# Designing a minibinder for Chlorella glutathione transferase

The target is glutathione transferase from Chlorella.

Target sequence: MESDPPKLFVDRLSQPSRTCLIFCRVAGIPFEEKVVTLGKKEQLRPEFLAVNPLGKVPALQDGAFCLPESSAILKYLCGSRRAADHWYPRDLRARAQLDAVMAWHASSLRIGSMLVVWNRAISLNLGFPSNEPLVTSYGLPTLVTALEHLERVWLREGPFVAGRRQLSVADLLLVCEVEQLCLLDGATQGPGMAELLAPHPRVQAWLQRVRQECAPHYDEVHALLRKSRDRLVARKQQAGSKL

Starting binder: MKELIKALAYILKQDPQARKVFLKEAKKLGDDPKALKEFAVSFYASFAMAGDVNVSPDDVKKFLS

Structure prediction before any mutation:
């Protein structure tokens, strides 16, 4: 019978990696976590490129079958490991709504969050120049609009995205994207996570609800991100201190 | 440099909002080749780190040096 757990190649600083890790833990899917440290260029090693030629995380290896893309990995595991139906329902209309949320994430929330977080929180701490015109003219307006849509549309009839009564893979994809905004607390300019979320009480309540439903895995998987956020905040405070 | 231009052309062809930002800022920087290069590299890196293109931060730092 099937004996070897799938290998999940991840960096916990990567929001789509955290989505897959939390899902496997909460759904009770055995897996082997394989760390790929992006800051050390481990995604470019020949051994990893044999798993994912795109050189990105997360990536799944299930025996001889290799699969990139977090949303595809989640859907594959739901079917291949017979996860509870609520994660990715067989009902056609429910599934179509979740697929719409996940497509919207890729084209809206992720674009906005990534452009802002990279340019304001990560790039300068890696010695890389930021692109403020891209942030102000594209990234931040897109992020603000995406958070409004999450609040007004996807969480209108909660408790979970698309009006679902139980967690789905779409909730995990979106919460990990929103959690990445905590790195903005260490940015020298612009709004932090709390300011961005302040107008959105449904988003705030939903984050807490998903965190509680996925305990203790949610917090354990997010620990590295929160340490990184704390380092950025400490660095910002030291830079502002005139010693 | 030619590889950066190819990647930029692809991004600008596929994303009208990105194209609008790029053209507006490139016009402002037209007489400063160093600033234009830094803008183009950071612009490209923003989308590469989004997972559309596989470029590490170190690779982009090399282009800026």
């Amino acid at each position: 019978m099937e004996s070897d757990p799938p290998k999940l190649f991840v960096d916990r600083l990567s929001q789509p990696s955290r989505t897959c890790l939390i899902f496997c833990r909460v759904a009770g899917i055995p897996f082997e976590e394989k760390v790929v440290t992006l800051g050390k260029k481990e995604q470019l090693r020949p051994e990893f490129l044999a798993v994912n030629p795109l050189g990105k995380v997360p990536a799944l290896q299930d025996g001889a079958f290799c699969l990139p893309e977090s949303s595809a990995i989640l859907k594959y595991l739901c079917g291949s490991r017979r996860a509870a139906d609520h994660w990715y329902p067989r009902d056609l209309r429910a599934r179509a709504q979740l697929d719409a949320v996940m497509a919207w994430h890729a084209s809206s929330l992720r674009i906005g969050s990534m452009l802002v977080v990279w340019n304001r929180a990560i790039s300068l701490n890696l010695g890389f120049p930021s692109n403020e015109p891209l942030v102000t003219s594209y990234g931040l307006p897109t992020l603000v609009t995406a958070l409004e849509h999450l609040e007004r549309v996807w969480l209108r009839e909660g408790p979970f995205v698309a009006g679902r009564r139980q967690l789905s893979v779409a909730d995990l994809l979106l919460v990990c994207e929103v959690e990445q905004l905590c790195l903005l607390d260490g940015a020298t300019q612009g709004p932090g996570m709390a300011e961005l979320l302040a107008p959105h009480p449904r988003v705030q309540a939903w984050l807490q609800r998903v965190r509680q439903e996925c305990a203790p895995h949610y917090d354990e998987v997010h620990a590295l991100l929160r340490k990184s956020r704390d380092r950025l905040v400490a660095r910002k405070q030291q830079a502002g201190s005139k010693l | 440099m030619k590889e950066l231009i190819k990647a930029l052309a692809y991004i600008l062809k596929q994303d009208p909002q990105a194209r609008k930002v790029f053209l507006k800022e490139a016009k402002k920087l037209g007489d400063d080749p160093k600033a234009l290069k830094e803008f183009a590299v950071s612009f490209y890196a923003s989308f590469a780190m989004a997972g559309d293109v596989n470029v590490s931060p170190d690779d982009v730092k090399k282009f800026l040096s």

All structures and binding outcomes here come from computer predictions of the complex, not from measurements.

## Step 1

Problem: The binder takes asparagine in place of Phe39, leucine in place of Phe47, proline in place of Ala50 and threonine in place of Val60. The originals touch target Asn131/Pro133, Leu115/Leu134/Tyr138, Arg110 and Phe128, respectively. What follows?

Solution: A predicted loss, so the starting design remains the incumbent, the best so far. The binder shifts, Asn39 makes no lasting contact, and Leu47 keeps only target Leu134. Pro50 meets target Met114 and Trp118 but loses the backbone hydrogen bond to Arg110. Proline may strain helix 3, though no substitution is isolated.

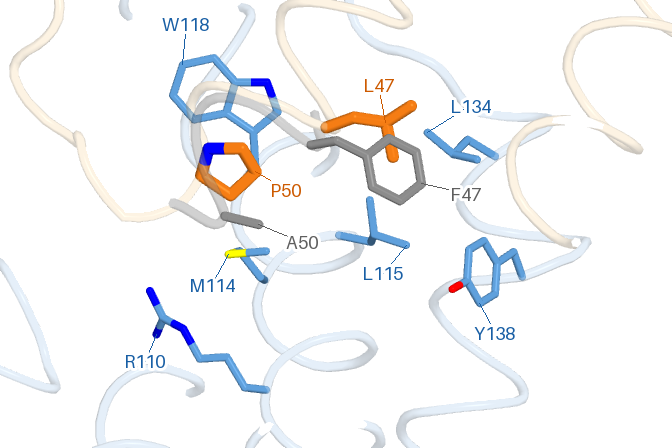
Leucine at 47 and proline at 50 near target Arg110, Trp118 and Leu134, with old side chains gray, new ones orange and target residues blue. Throughout, dashed lines are the polar contacts of just the one model drawn; the discussion ignores those that don't recur across predictions.

## Step 2

Problem: What comes of isoleucine in place of Ala40, leucine in place of Ala45 and proline in place of Asn54? Ala40 has no stable target contact, Ala45 grazes target Trp118, and Asn54 hydrogen-bonds to target Leu54's backbone.

Solution: The design is more likely to bind, by the model, and becomes the incumbent. Leu45 reaches from helix 3 to target Trp118, Phe128 and Pro129, while Ile40 and Pro54 make no lasting contact. Covering that hydrophobic patch is a plausible, unproven explanation.

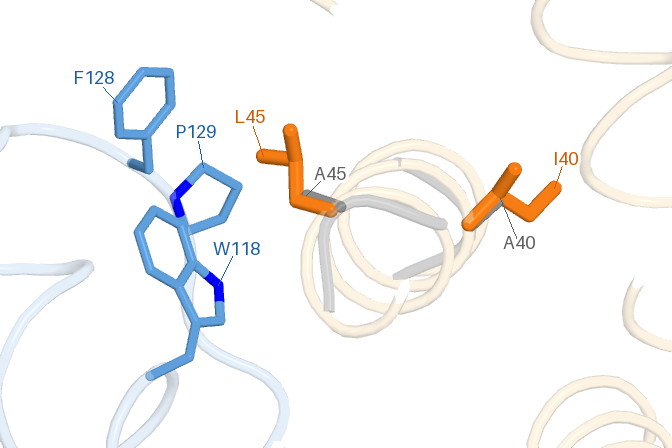
Leucine at 45 and isoleucine at 40, shown with target Trp118, Phe128 and Pro129.

## Step 3

Problem: Binder Asp15 hydrogen-bonds to target Tyr138, Phe43 touches target Leu134, and Asp58 forms a salt bridge with target Lys41. How do asparagine, tyrosine and phenylalanine fare in their respective places?

Solution: The set is computed to be unfavorable and is dropped. Asn15 and Tyr43 preserve the old contacts, and Phe58 lies against target Leu38, Lys41, Gln43 and Phe128. The added packing may not repay the lost charge pair.

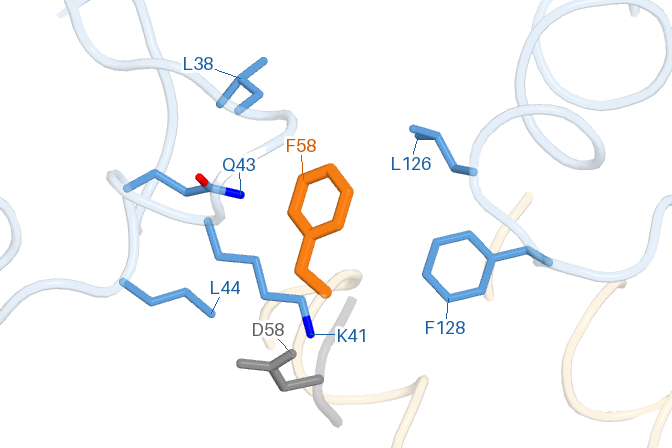
Phenylalanine at 58 near target Lys41 and Phe128, with the old binder laid onto the new pose.

## Step 4

Problem: Binder Ala18 and Glu25, in helix 2, rest on target Tyr138 and Pro133, respectively. What about glycine in place of Ala18, aspartate in place of Glu25 and asparagine in place of Asp58, the partner of target Lys41?

Solution: A large predicted loss leaves the incumbent standing. The shorter residues at 18 and 25 only brush the target, and neutral Asn58 loses the salt bridge. Weaker packing, lost charge and glycine's flexibility could all contribute.

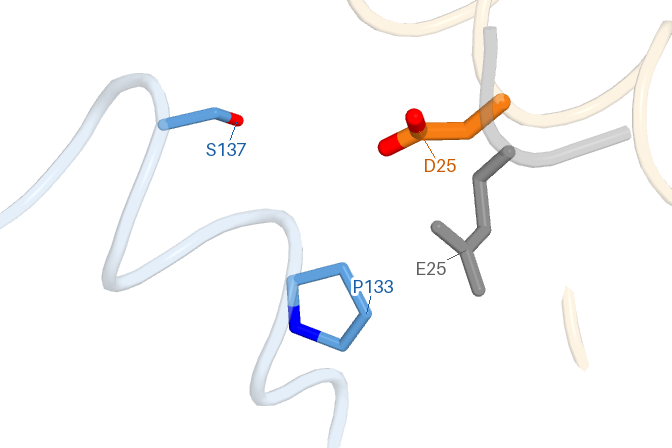
Aspartate at 25 beside target Pro133 and Ser137.

## Step 5

Problem: Gly51 ends the binder's helix 3, its backbone hydrogen-bonded to target Lys56. What does tyrosine in its place do?

Solution: The predicted effect is positive, and Tyr51 is carried forward. The hydrogen bond goes, but the ring lies on target Ile111, while binder Asp52 gains contact with target Lys56 and a salt bridge to Arg110. Both the hydrophobic cover and the charge pair probably help.

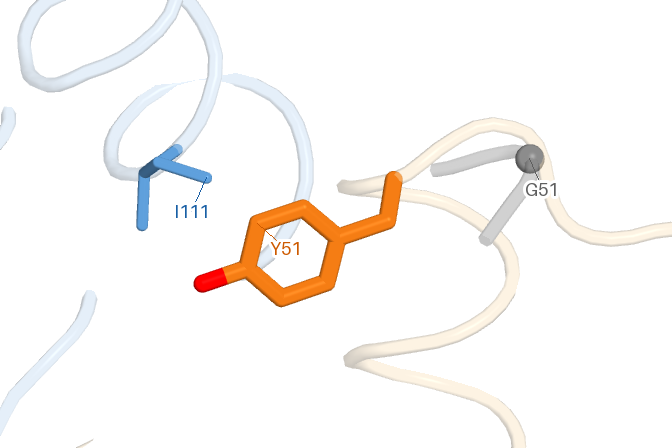
Tyrosine at 51 near target Ile111, with the old binder superimposed on the new pose.

## Step 6

Problem: Binder Met49 leans on target Trp118 and hydrogen-bonds through its backbone to target Arg110. How does glutamine in its place compare?

Solution: The two are about level by the score, so Met49 stays. Glutamine keeps both contacts, suggesting that similar reach matters more here than polarity.

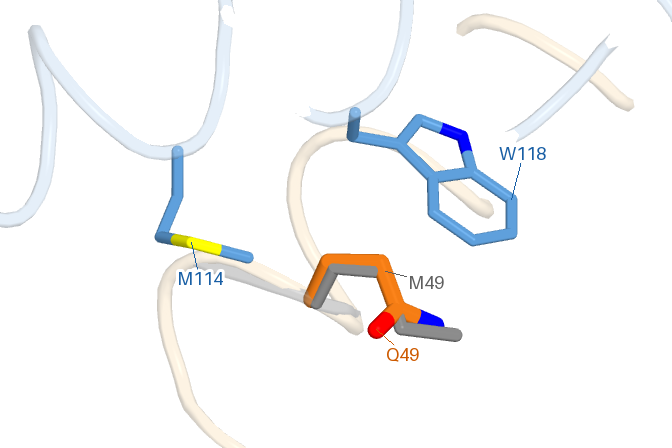
Glutamine at 49 beside target Met114 and Trp118.

## Step 7

Problem: What about phenylalanine in place of Ala18, tyrosine in place of Glu25 and leucine in place of Phe47? The originals respectively graze target Tyr138, touch Pro133, and contact Leu115, Leu134 and Tyr138.

Solution: Predicted binding hardly changes, and the incumbent holds. Phe18 packs against target Leu134 and Tyr138, and Tyr25 hydrogen-bonds to target Ser137. However, Leu47 makes only glancing contact and binder Asp15 loses Tyr138, so gains and losses may cancel.

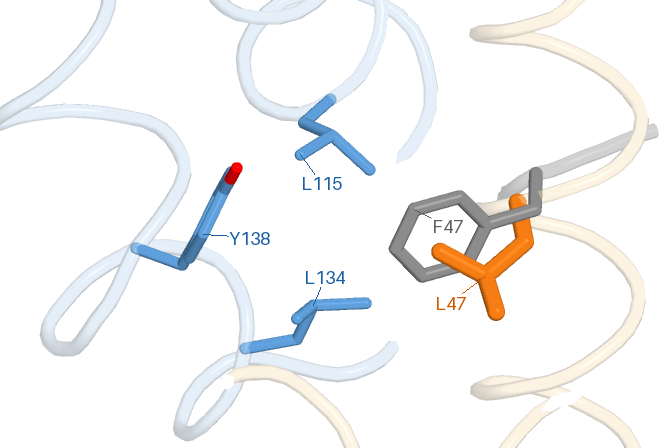
Leucine at 47 with target Leu115, Leu134 and Tyr138.

## Step 8

Problem: Binder Gln17 touches target Tyr138, Glu38 skims target Pro129, and Lys24 and Lys61 have no persistent partner. What happens with arginine in place of all four?

Solution: The set is computed to be favorable and is kept. Arg17 hydrogen-bonds to target Thr142 and Ser137's backbone, Arg24 bonds to Ser137, and Arg38 rests on Pro129. Arginine's long reach and hydrogen-bond donors may outweigh Arg61's proximity to the like-charged target Lys41.

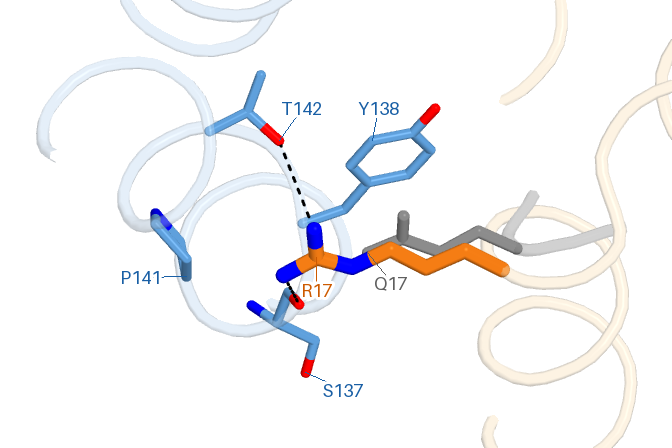
Arginine at 17 near target Ser137, Tyr138 and Thr142.

## Step 9

Problem: Ala48, in the binder's helix 3, has no regular contact with the target. What is the effect of serine in its place?

Solution: The variant is inferior by the score and is discarded. Serine makes no lasting contact either, so the contacts offer no explanation. Its weaker helix preference might matter.

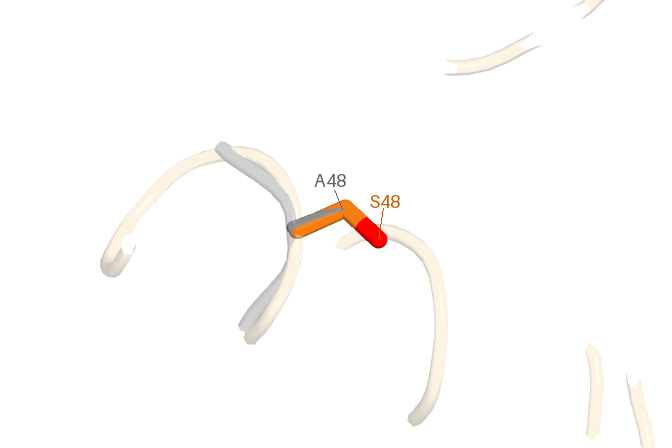
Serine at 48, with no target residue close enough to draw.

## Step 10

Problem: How do glutamine in place of Met49, aspartate in place of Ser56 and phenylalanine in place of Pro57 fare? Met49 touches target Arg110 and Trp118, the loop's Ser56 is unpartnered, and Pro57 touches target Lys41.

Solution: A predicted gain makes this the incumbent. Asp56 forms a salt bridge with target Lys41, Phe57 packs from helix 4 against target Trp118 and Phe128, and binder Arg61 gains target Leu126 and Phe128. Since glutamine alone changed little, the charge pair and aromatic packing are likelier contributors.

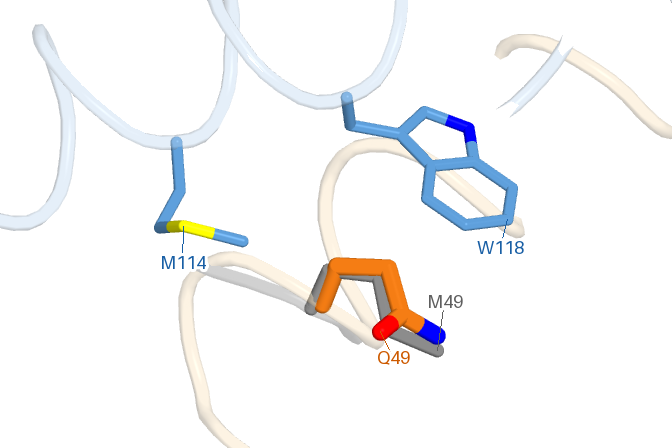
Glutamine at 49 alongside target Met114 and Trp118.

## Step 11

Problem: The binder takes proline in place of Ser42, tyrosine in place of Phe47 and serine in place of Tyr51. Ser42 hydrogen-bonds to target Asn131, Phe47 contacts target Leu115, Leu134 and Tyr138, and Tyr51 covers target Ile111. What results?

Solution: The design is far less likely to bind, by the model, and is set aside. Pro42 loses the hydrogen bond, Tyr47 retains only Leu115, and Ser51 abandons Ile111. A mid-helix proline and poorer hydrophobic packing are both suspects.

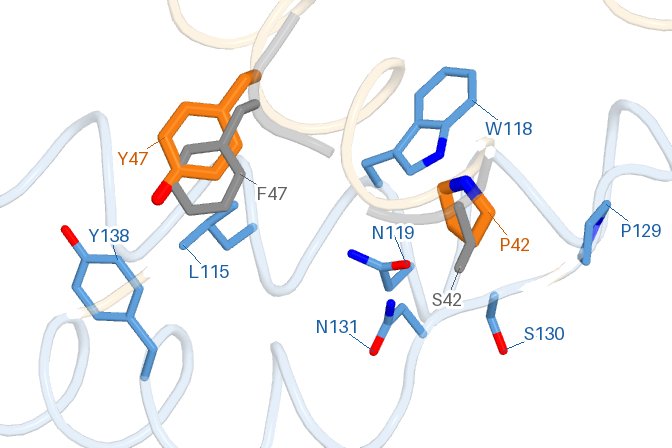
Proline at 42 and tyrosine at 47, with target Leu115, Pro129 and Asn131.

## Step 12

Problem: What about proline in place of Arg38, methionine in place of Phe39 and lysine in place of Arg61? The originals touch target Pro129, Asn131 and Leu126/Phe128, respectively.

Solution: The predicted effect is negligible, and none is kept. Pro38 still touches Pro129, Met39 grazes Asn131, and Lys61 retains Phe128 without the hydrogen bond to Leu126. These positions appear tolerant.

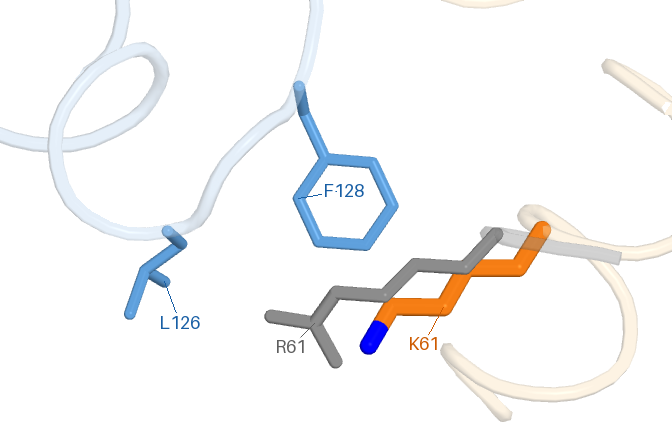
Lysine at 61 near target Leu126 and Phe128.

## Step 13

Problem: Binder Arg38 lies against target Pro129. How does phenylalanine in its place do?

Solution: It roughly ties by the score, so arginine remains. The ring also rests on Pro129, a contact that apparently needs no particular chemistry.

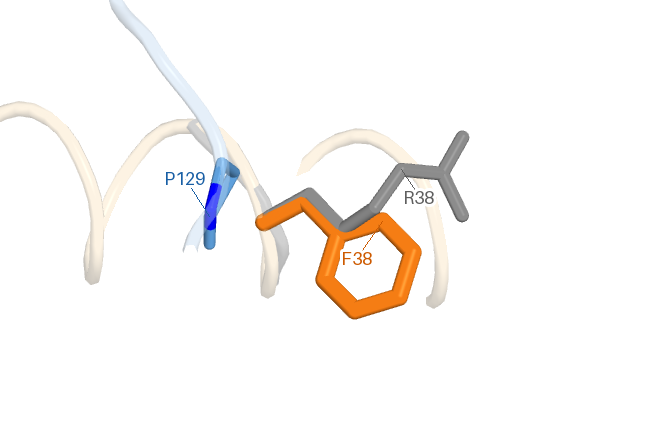
Phenylalanine at 38 beside target Pro129.

## Step 14

Problem: Binder Asp15 and Ser42 hydrogen-bond to target Tyr138 and Asn131, respectively, and Asp52 pairs with target Arg110. What comes of glutamine in place of Asp15, phenylalanine in place of Ser42 and serine in place of Asp52?

Solution: The predicted effect is negative, and the incumbent stays. Gln15 keeps its hydrogen bond but loses packing, Phe42 leaves Asn131 for target Phe128 and Pro129, and Ser52 reduces the salt bridge to a hydrogen bond. The lost polar pairings may be responsible.

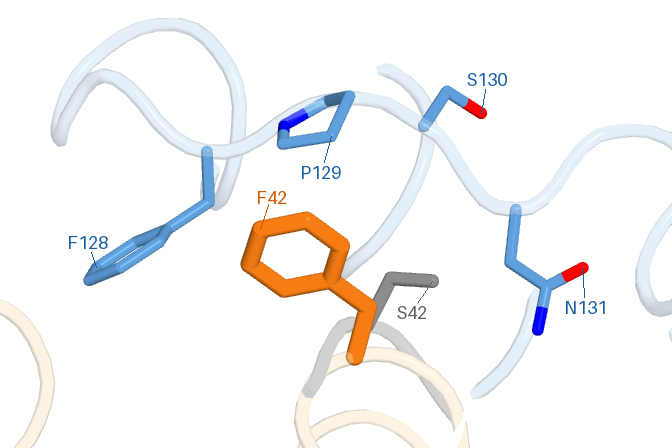
Phenylalanine at 42 with target Phe128, Pro129 and Asn131.

## Step 15

Problem: Binder Phe47 touches target Leu115, Leu134 and Tyr138. What does leucine in its place do alone?

Solution: It is superior by the score and is kept. Leu47 touches only Leu134, while binder Val21 gains target Pro133 and Phe43 replaces Phe39 against target Asn131. The contacts do not clearly explain this, though a smaller side chain may let neighbors settle. In steps 1 and 7, accompanying substitutions or a different background may have masked the benefit.

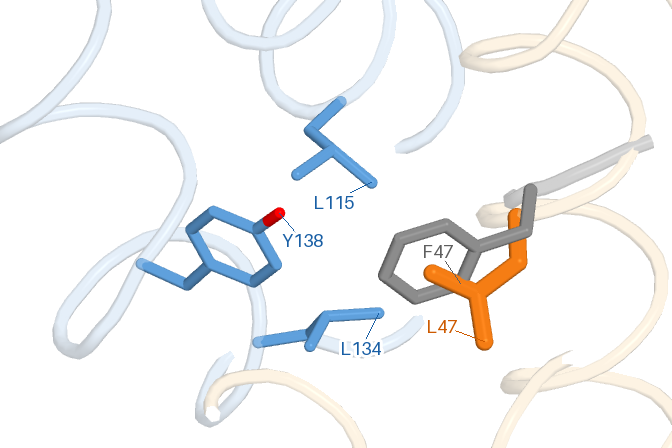
Leucine at 47 beside target Leu115, Leu134 and Tyr138.

## What the predictions favor

The best design combines steps 2, 5, 8, 10 and 15. It is far superior to the start by the score, with a confidently predicted interface.

Final binder: MKELIKALAYILKQDPRARKVFLREAKKLGDDPKALKRFIVSFYLSLAQAYDVPVDFDDVRKFLS

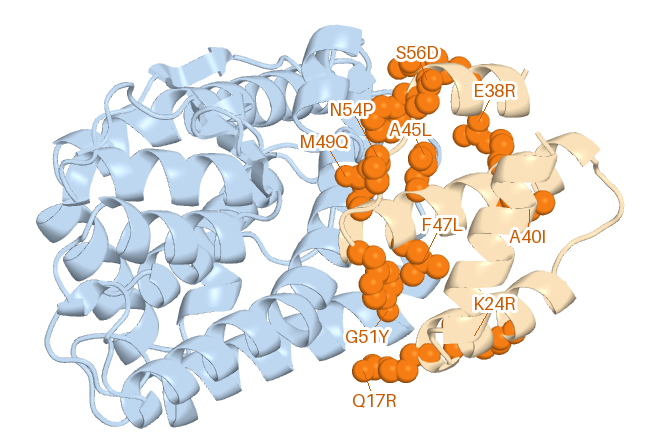
The final complex, with the target pale blue, the binder pale orange and substituted side chains as orange spheres.

The predictions favor hydrophobic cover: binder Leu45 and Phe57 on target Trp118 and Phe128, Tyr51 on target Ile111, and the modestly sized Leu47 on target Leu134.

They also favor polar partners: binder Asp52 for target Lys56 and Arg110, Asp58 for Lys41, Ser42 for Asn131, Ser46 for Asn119, Asp15 for Tyr138, and arginines at 17 and 24 for Thr142 and Ser137. Binder positions 38 and 49 tolerate variation.

Mostly on evidence from grouped substitutions, they argue against removing the charge at binder 52 or 58, shortening 18 and 25, or placing proline at 42 or 50. Serine at 48 is disfavored on its own, even without touching the target.